Biochemist: The target is an ATP-binding protein from Bacteroidota.

Target sequence: MPGIYQTIKKMQNEGALLVYTGEVNPDVVSRLLQLAEDKLDAGGCPSGVRKRVFHILVECLQNLYHHATPLKIPGMDGTLSESVVQLRSDDTAFYVETGNYLSAANKEKLELYLGRINSLDKDQIREYYKKTMSENGFTAKGGAGLGFIDIARKSEEILVYNFIPLGDDVYFFEFSAKIKL

Starting minibinder: MVDEEYKKFREKNPDDFKIIGMVVEEYVEDIADVFGDGDDKRDKALKAILKALFDLLGIDVSDELIDYIVKELKK

This is the structural model for those sequences.
């Protein structure tokens, strides 16, 4: 598929510690988190950075697990449900990167939300996080419900994303969170 | 009874339990900042986080075990 294939080509960069392509289920989540924990421990990075990276990865996997609704493209057999997850590093940062399919309706909502998050400074991110946590609370149905705002707060960097149009009101969403060393 | 369920869960899922602990540690501080001194609201938030994490890991746990874990995290 064009979207996931294009993302995989981009994610074949040097520094990959963990790469996964496929459906996201609890067994996969458990294995990916164990591998990430092992890789981050072995890398010798500061404990605070390691914890933030691990937390962001958990939030990304939670988003993929809860929002990986299979999409049907007219004229194509089967459904689109595969995701991409990558943890990579370079001399300056760790990156938690994902890819997944979205409907046009969900793309529109997510684009507005991410644009708003990226328009906020550090103090505004903290206040938005507190407001979201207080108003929405924590529910088992939607995970934490804080997803990208919590990722932005932990990352402290601009969130990088792209929506690749695939036609038939389907997009492929690419996402990257940067965590400086 | 719940003590035994907790012990069996921890023995069966040691890596998953460690992962949950690492994530919840960050949330404990955030919850305290948001809710202040309300123990009931803080416990409810911690329970929701634990339920979400256990669900993500595919682990079915009783509400009683969740309550026990929340109590242990506050020590």
């Amino acid at each position: 598929m064009p979207g996931i294939y294009q993302t995989i080509k981009k994610m074949q960069n040097e520094g990959a510690l963990l790469v996964y392509t496929g459906e996201v289920n609890p067994d996969v989540v458990s294995r990916l988190l164990q591998l990430a924990e092992d890789k981050l421990d072995a890398g010798g990075c500061p404990s605070g950075v390691r914890k933030r990276v691990f937390h962001i990865l958990v939030e990304c996997l939670q988003n993929l697990y809860h929002h990986a609704t299979p999409l049907k493209i007219p004229g194509m057999d089967g459904t689109l449900s595969e995701s991409v997850v990558q943890l990579r590093s370079d001399d300056t940062a760790f990156y938690v990167e994902t890819g997944n399919y979205l409907s046009a309706a969900n793309k529109e909502k997510l684009e507005l939300y991410l644009g708003r998050i990226n328009s906020l400074d550090k103090d505004q991110i903290r206040e938005y996080y507190k407001k979201t946590m207080s108003e929405n609370g924590f529910t088992a149905k939607g995970g934490a419900g804080l997803g990208f705002i919590d990722i932005a707060r932990k990352s402290e960097e601009i969130l990088v994303y792209n929506f690749i149009p695939l036609g038939d009101d389907v997009y492929f969403f690419e996402f990257s969170a940067k965590i400086k060393l | 009874m719940v003590d035994e369920e907790y012990k069996k869960f921890r023995e069966k899922n040691p890596d998953d339990f460690k992962i949950i602990g690492m994530v919840v540690e960050e949330y404990v501080e955030d919850i305290a900042d948001v809710f202040g001194d309300g123990d009931d609201k803080r416990d409810k938030a911690l329970k929701a986080i634990l339920k979400a994490l256990f669900d993500l890991l595919g682990i079915d746990v009783s509400d009683e075990l969740i309550d026990y874990i929340v109590k242990e995290l506050k020590k």

All structures and effects on binding here are computed rather than measured.

Would I regret ordering the binder with I19L, M22I and V34L?

Structural biologist: Probably; predicted binding is far worse. Originally, I19 and M22 rest against the target's F54, and V34 against its M133. The variant cannot be placed reliably, so contacts don't explain the loss.

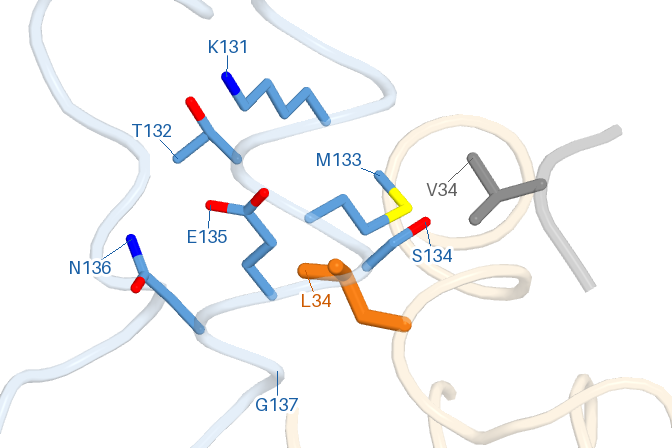
V34L overlaid on the starting pose near target M133 and S134, with the old side chain gray, the new orange and target residues blue. Here and below, any dashes link polar atoms that lie close in one sampled model; the description keeps to bonds found in a majority of the models.

Biochemist: Does the F17Y, A52R variant bind more tightly or more loosely than the starting design?

Structural biologist: More tightly, by prediction, so it becomes the incumbent, the design we build on. A52 only grazes target Q62, whereas arginine hydrogen-bonds with it through a backbone atom, reaches A140 and forms a salt bridge with E59. Position 17 has no stable contact either way, so arginine is the likelier cause, though it isn't tested alone.

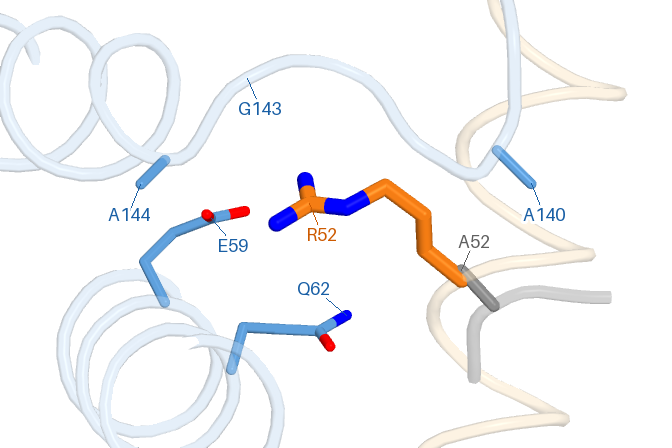
A52R near target E59, Q62 and A140.

Biochemist: Would E26Q, D33Q and L57I bind less well than the incumbent?

Structural biologist: Yes, far less well in the model. Neutralizing E26 and D33 removes their salt bridges to target K154 and R126, and I57 loses leucine's packing against target S30. Any of these could contribute.

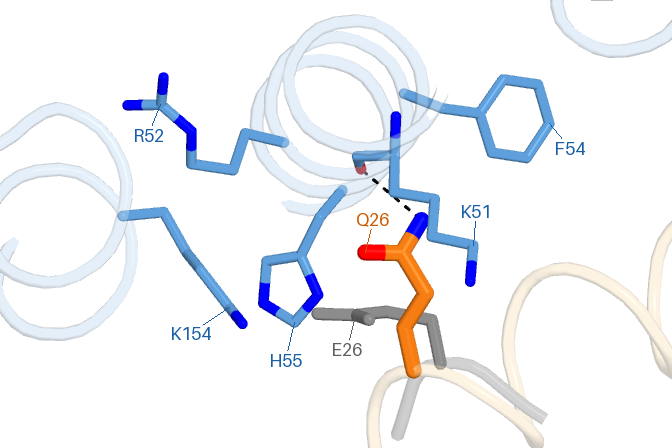
E26Q near target K51, H55 and K154.

Biochemist: Is the V34I, A45R, L56Q version a better binder?

Structural biologist: No, it's predicted to be poorer. L56 nestles among target V29, L61, Q62 and Y65; glutamine loses L61 and Y65, perhaps being too polar for that patch. R45 trades target F138 for M133, while I34 adds contact with target R126.

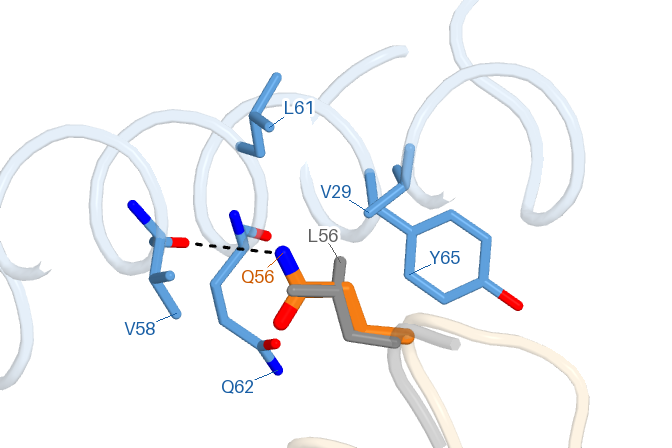
L56Q near target V29, L61 and Y65.

Biochemist: What do E26I and Y27N do to binding?

Structural biologist: They weaken predicted binding greatly. I26 still touches target H55 but loses the K154 salt bridge. The short N27 hydrogen-bonds to H55, giving up tyrosine's packing there and its bond to target E59. This variant cannot separate the two effects.

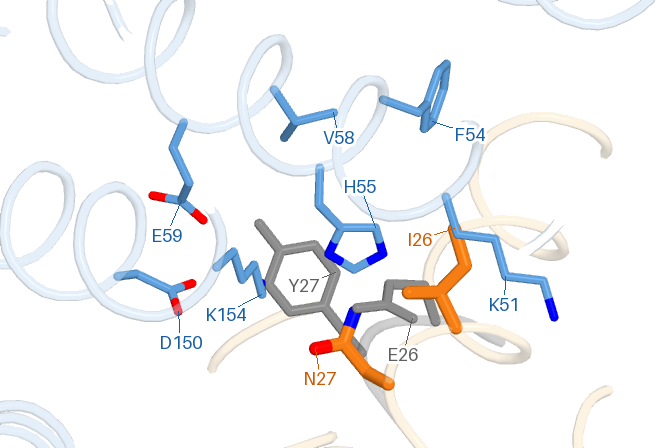
E26I and Y27N near target H55, E59 and K154.

Biochemist: Are K41L and R52I predicted to improve on the incumbent?

Structural biologist: No, they're a predicted step backward. Isoleucine still meets target Q62 but cannot pair with E59, which supports a role for arginine's charge and reach. Position 41 only skims the target either way.

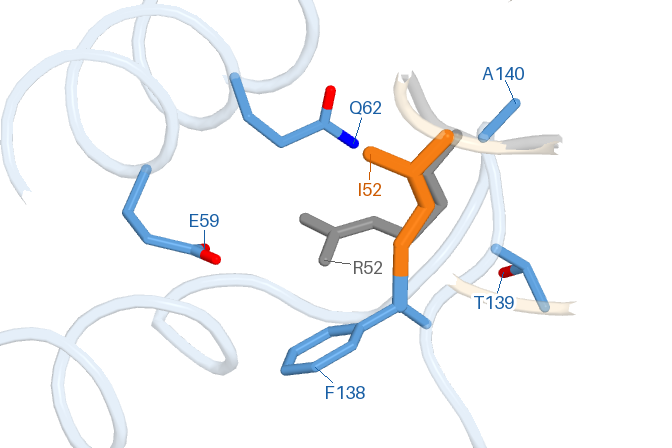
R52I near target E59 and Q62.

Biochemist: Would I regret ordering D15N, E26F and L57A?

Structural biologist: Not really; expected binding is about the same, and the incumbent stays. F26 gives up the salt bridge to target K154 but lies against K51 and F54, suggesting that packing can substitute for charge here. Position 15 remains marginal, and A57 merely brushes target S30.

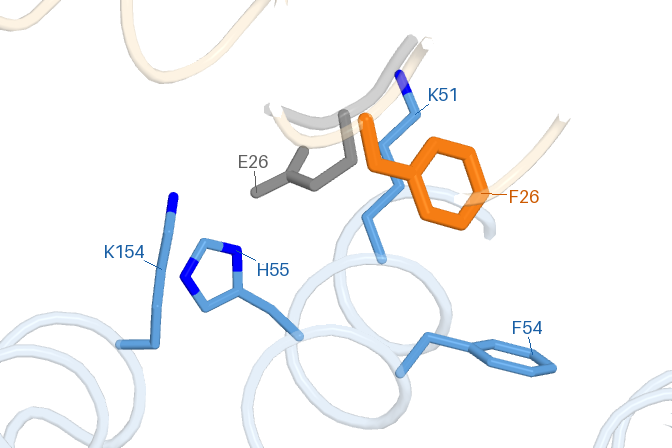
E26F near target K51, F54 and K154.

Biochemist: Is binding tighter or looser with E26I and V34L?

Structural biologist: Tighter, as modelled, and both are carried forward. I26 exchanges glutamate's polar bonds for packing across target K51, F54 and H55. L34 keeps target Y129 and K130 and adds R126 and R153, whose long side chains offer nonpolar surface. Both mutations appeared in much poorer variants, so their companions or the surrounding sequence probably mattered there.

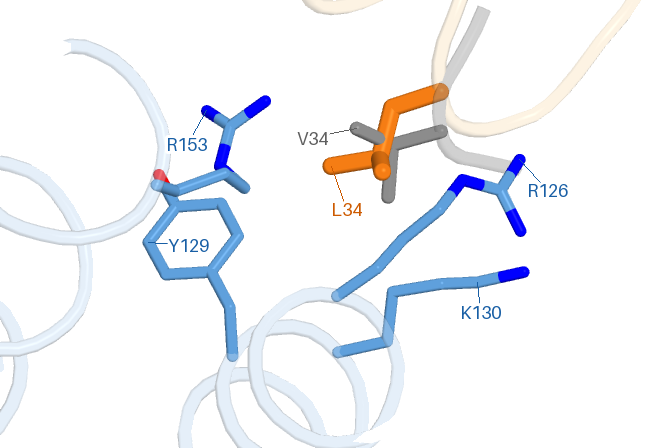
V34L near target R126, Y129, K130 and R153.

Biochemist: Would D30T, K41E and L56I bind less well than this incumbent?

Structural biologist: Yes, less well by prediction. T30 has a hydrogen bond to target R153 in place of aspartate's salt bridges to R153 and K154. I56 loses target L61, and the binder's R52 parts from target E59. Position 41 stays against target F138.

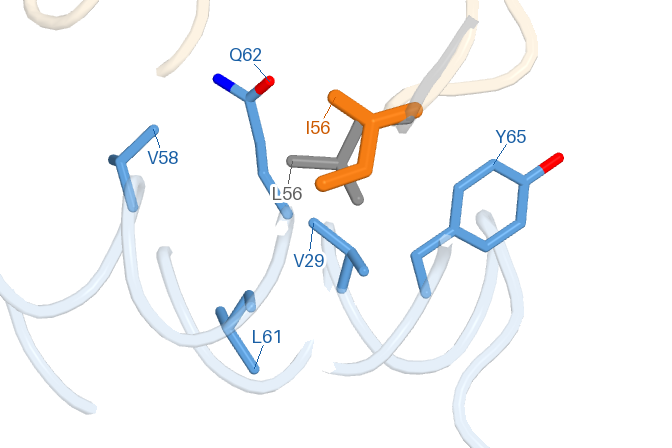
L56I near target V29, L61 and Y65.

Biochemist: Do D30G and D55N make a better binder?

Structural biologist: No, a poorer one in the model. Glycine abandons the salt bridges to target R153 and K154 and may also loosen the helix. N55 loses aspartate's hydrogen bond to target H66.

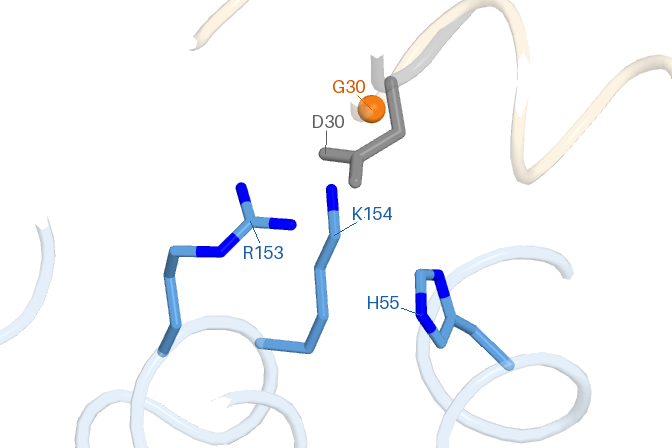
D30G near target H55, R153 and K154.

Biochemist: What happens with Y27M, A48G and D55H?

Structural biologist: Computed binding weakens. M27 keeps target H55 but loses V58 and the E59 hydrogen bond. G48 lacks the methyl group that sat against target F138 and T139, and H55 on the binder swaps a bond to target H66 for contact with Y65.

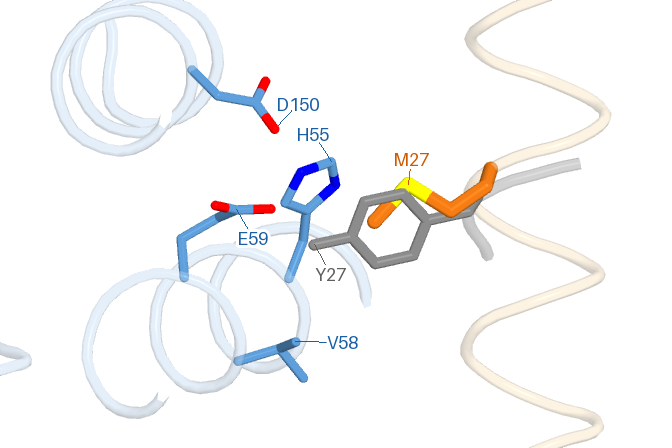
Y27M near target H55, V58 and E59.

Biochemist: Is the F35D, A48T, G58L variant an improvement?

Structural biologist: No, a large predicted step backward. In the incumbent, F35 and A48 both touch target F138, while G58 sits in a loop. Charge or crowding beside that ring might hurt, as might a stiffer loop, but without a dependable pose this is conjecture.

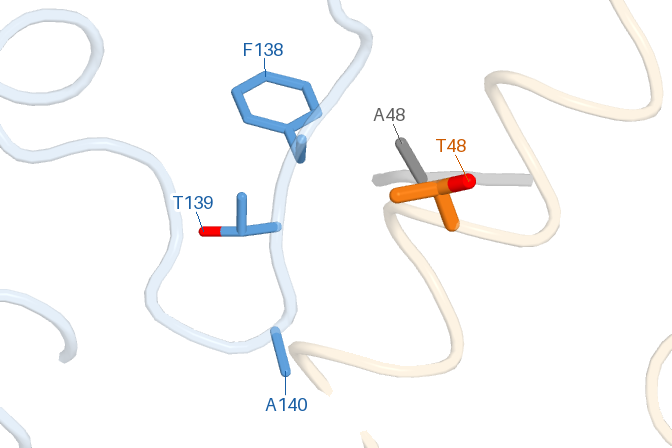
A48T near target F138 and T139.

Biochemist: Would I regret ordering M1G and I31Q?

Structural biologist: Not really; modelled binding holds steady, and neither is kept. Position 1 makes no lasting contact. Q31 gains a hydrogen bond to target Y129, possibly offset by the binder's K41, K44 and A45 leaving target F138.

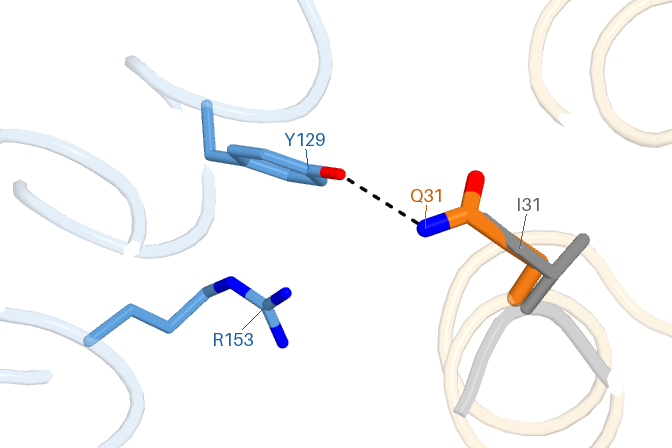
I31Q near target Y129 and R153.

Biochemist: Do K44N, R52A and L56A tighten or loosen binding?

Structural biologist: They're predicted to loosen it sharply. They replace the side chains that meet target F138, pair with E59 and cover the patch around L61, respectively. That plausibly undermines the binder's third helix as an anchor, though no trustworthy pose confirms it.

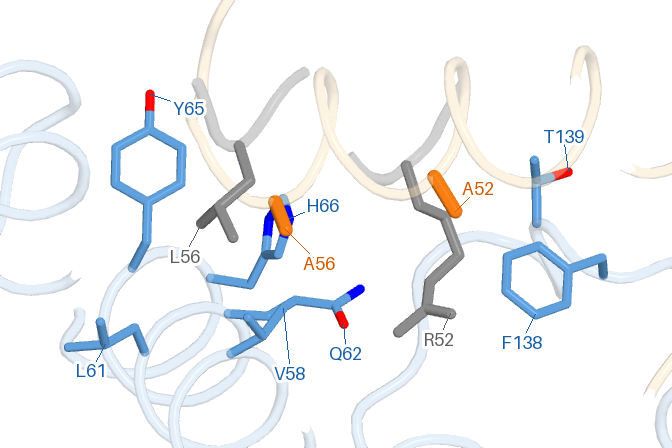
L56A and R52A near target L61, Q62 and Y65.

Biochemist: Would D16K and K18R bind less well?

Structural biologist: No, about as well by prediction, so the incumbent stands. Neither original residue holds a steady contact. K16 grazes target S30, and R18 gains a salt bridge to target E37; exposed ion pairs often add little because water competes.

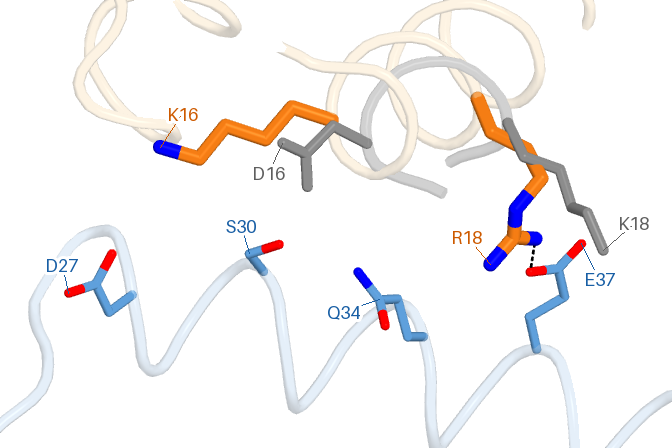
D16K and K18R near target S30 and E37.

Biochemist: Is the V23F, Y27M, L53F version a better binder?

Structural biologist: Yes, it's predicted to be better, and all three are kept. F23 retains target V58 and adds F54, while F53 settles against target L33 and V58, where leucine hardly reached. M27 again keeps only target H55. The rings probably fill out this hydrophobic surface, but no mutation is isolated.

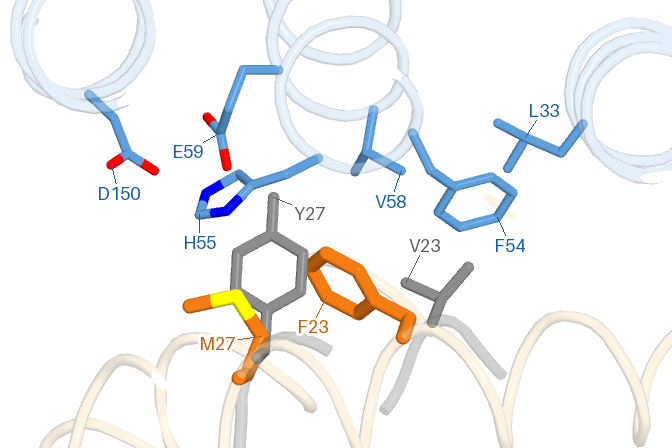
Y27M and V23F near target F54, H55 and V58.

Biochemist: Which design is best overall?

Structural biologist: That one, with far better predicted binding than the start. It carries F17Y, V23F, E26I, Y27M, V34L, A52R and L53F.

Final sequence: MVDEEYKKFREKNPDDYKIIGMFVEIMVEDIADLFGDGDDKRDKALKAILKRFFDLLGIDVSDELIDYIVKELKK

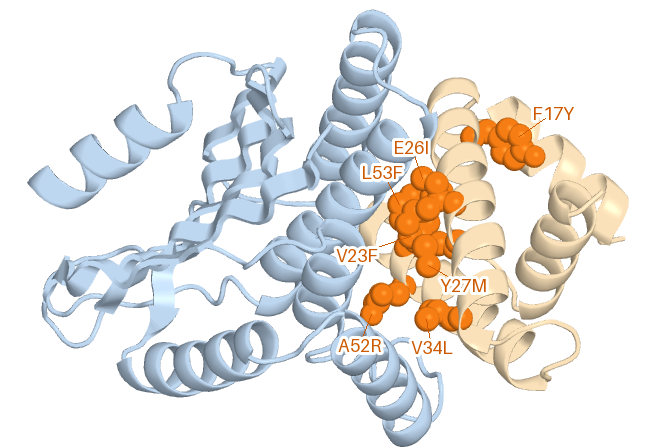
The final complex, with the target pale blue, the binder pale orange and changed side chains as orange spheres.

Biochemist: What does this target want from a binder?

Structural biologist: The predictions favor a hydrophobic center bordered by matching charges. On the binder's second helix, I19, M22, F23, I26 and M27 cover the target's L33, F54, H55 and V58, and L34 reaches its Y129. Acidic side chains at 30 and 33 pair with target R153, K154 and R126.

On the third helix, they favor alanine at 48 against target F138, arginine at 52 for target E59, phenylalanine at 53 beside target V58, and leucine at 56 for the target's L61 and Y65.

They argue against removing the charge at 30, 33 or 52, replacing L56 or A48, or putting a short polar side chain at 27 or 35. Each warning is an inference, since those mutations always come with others.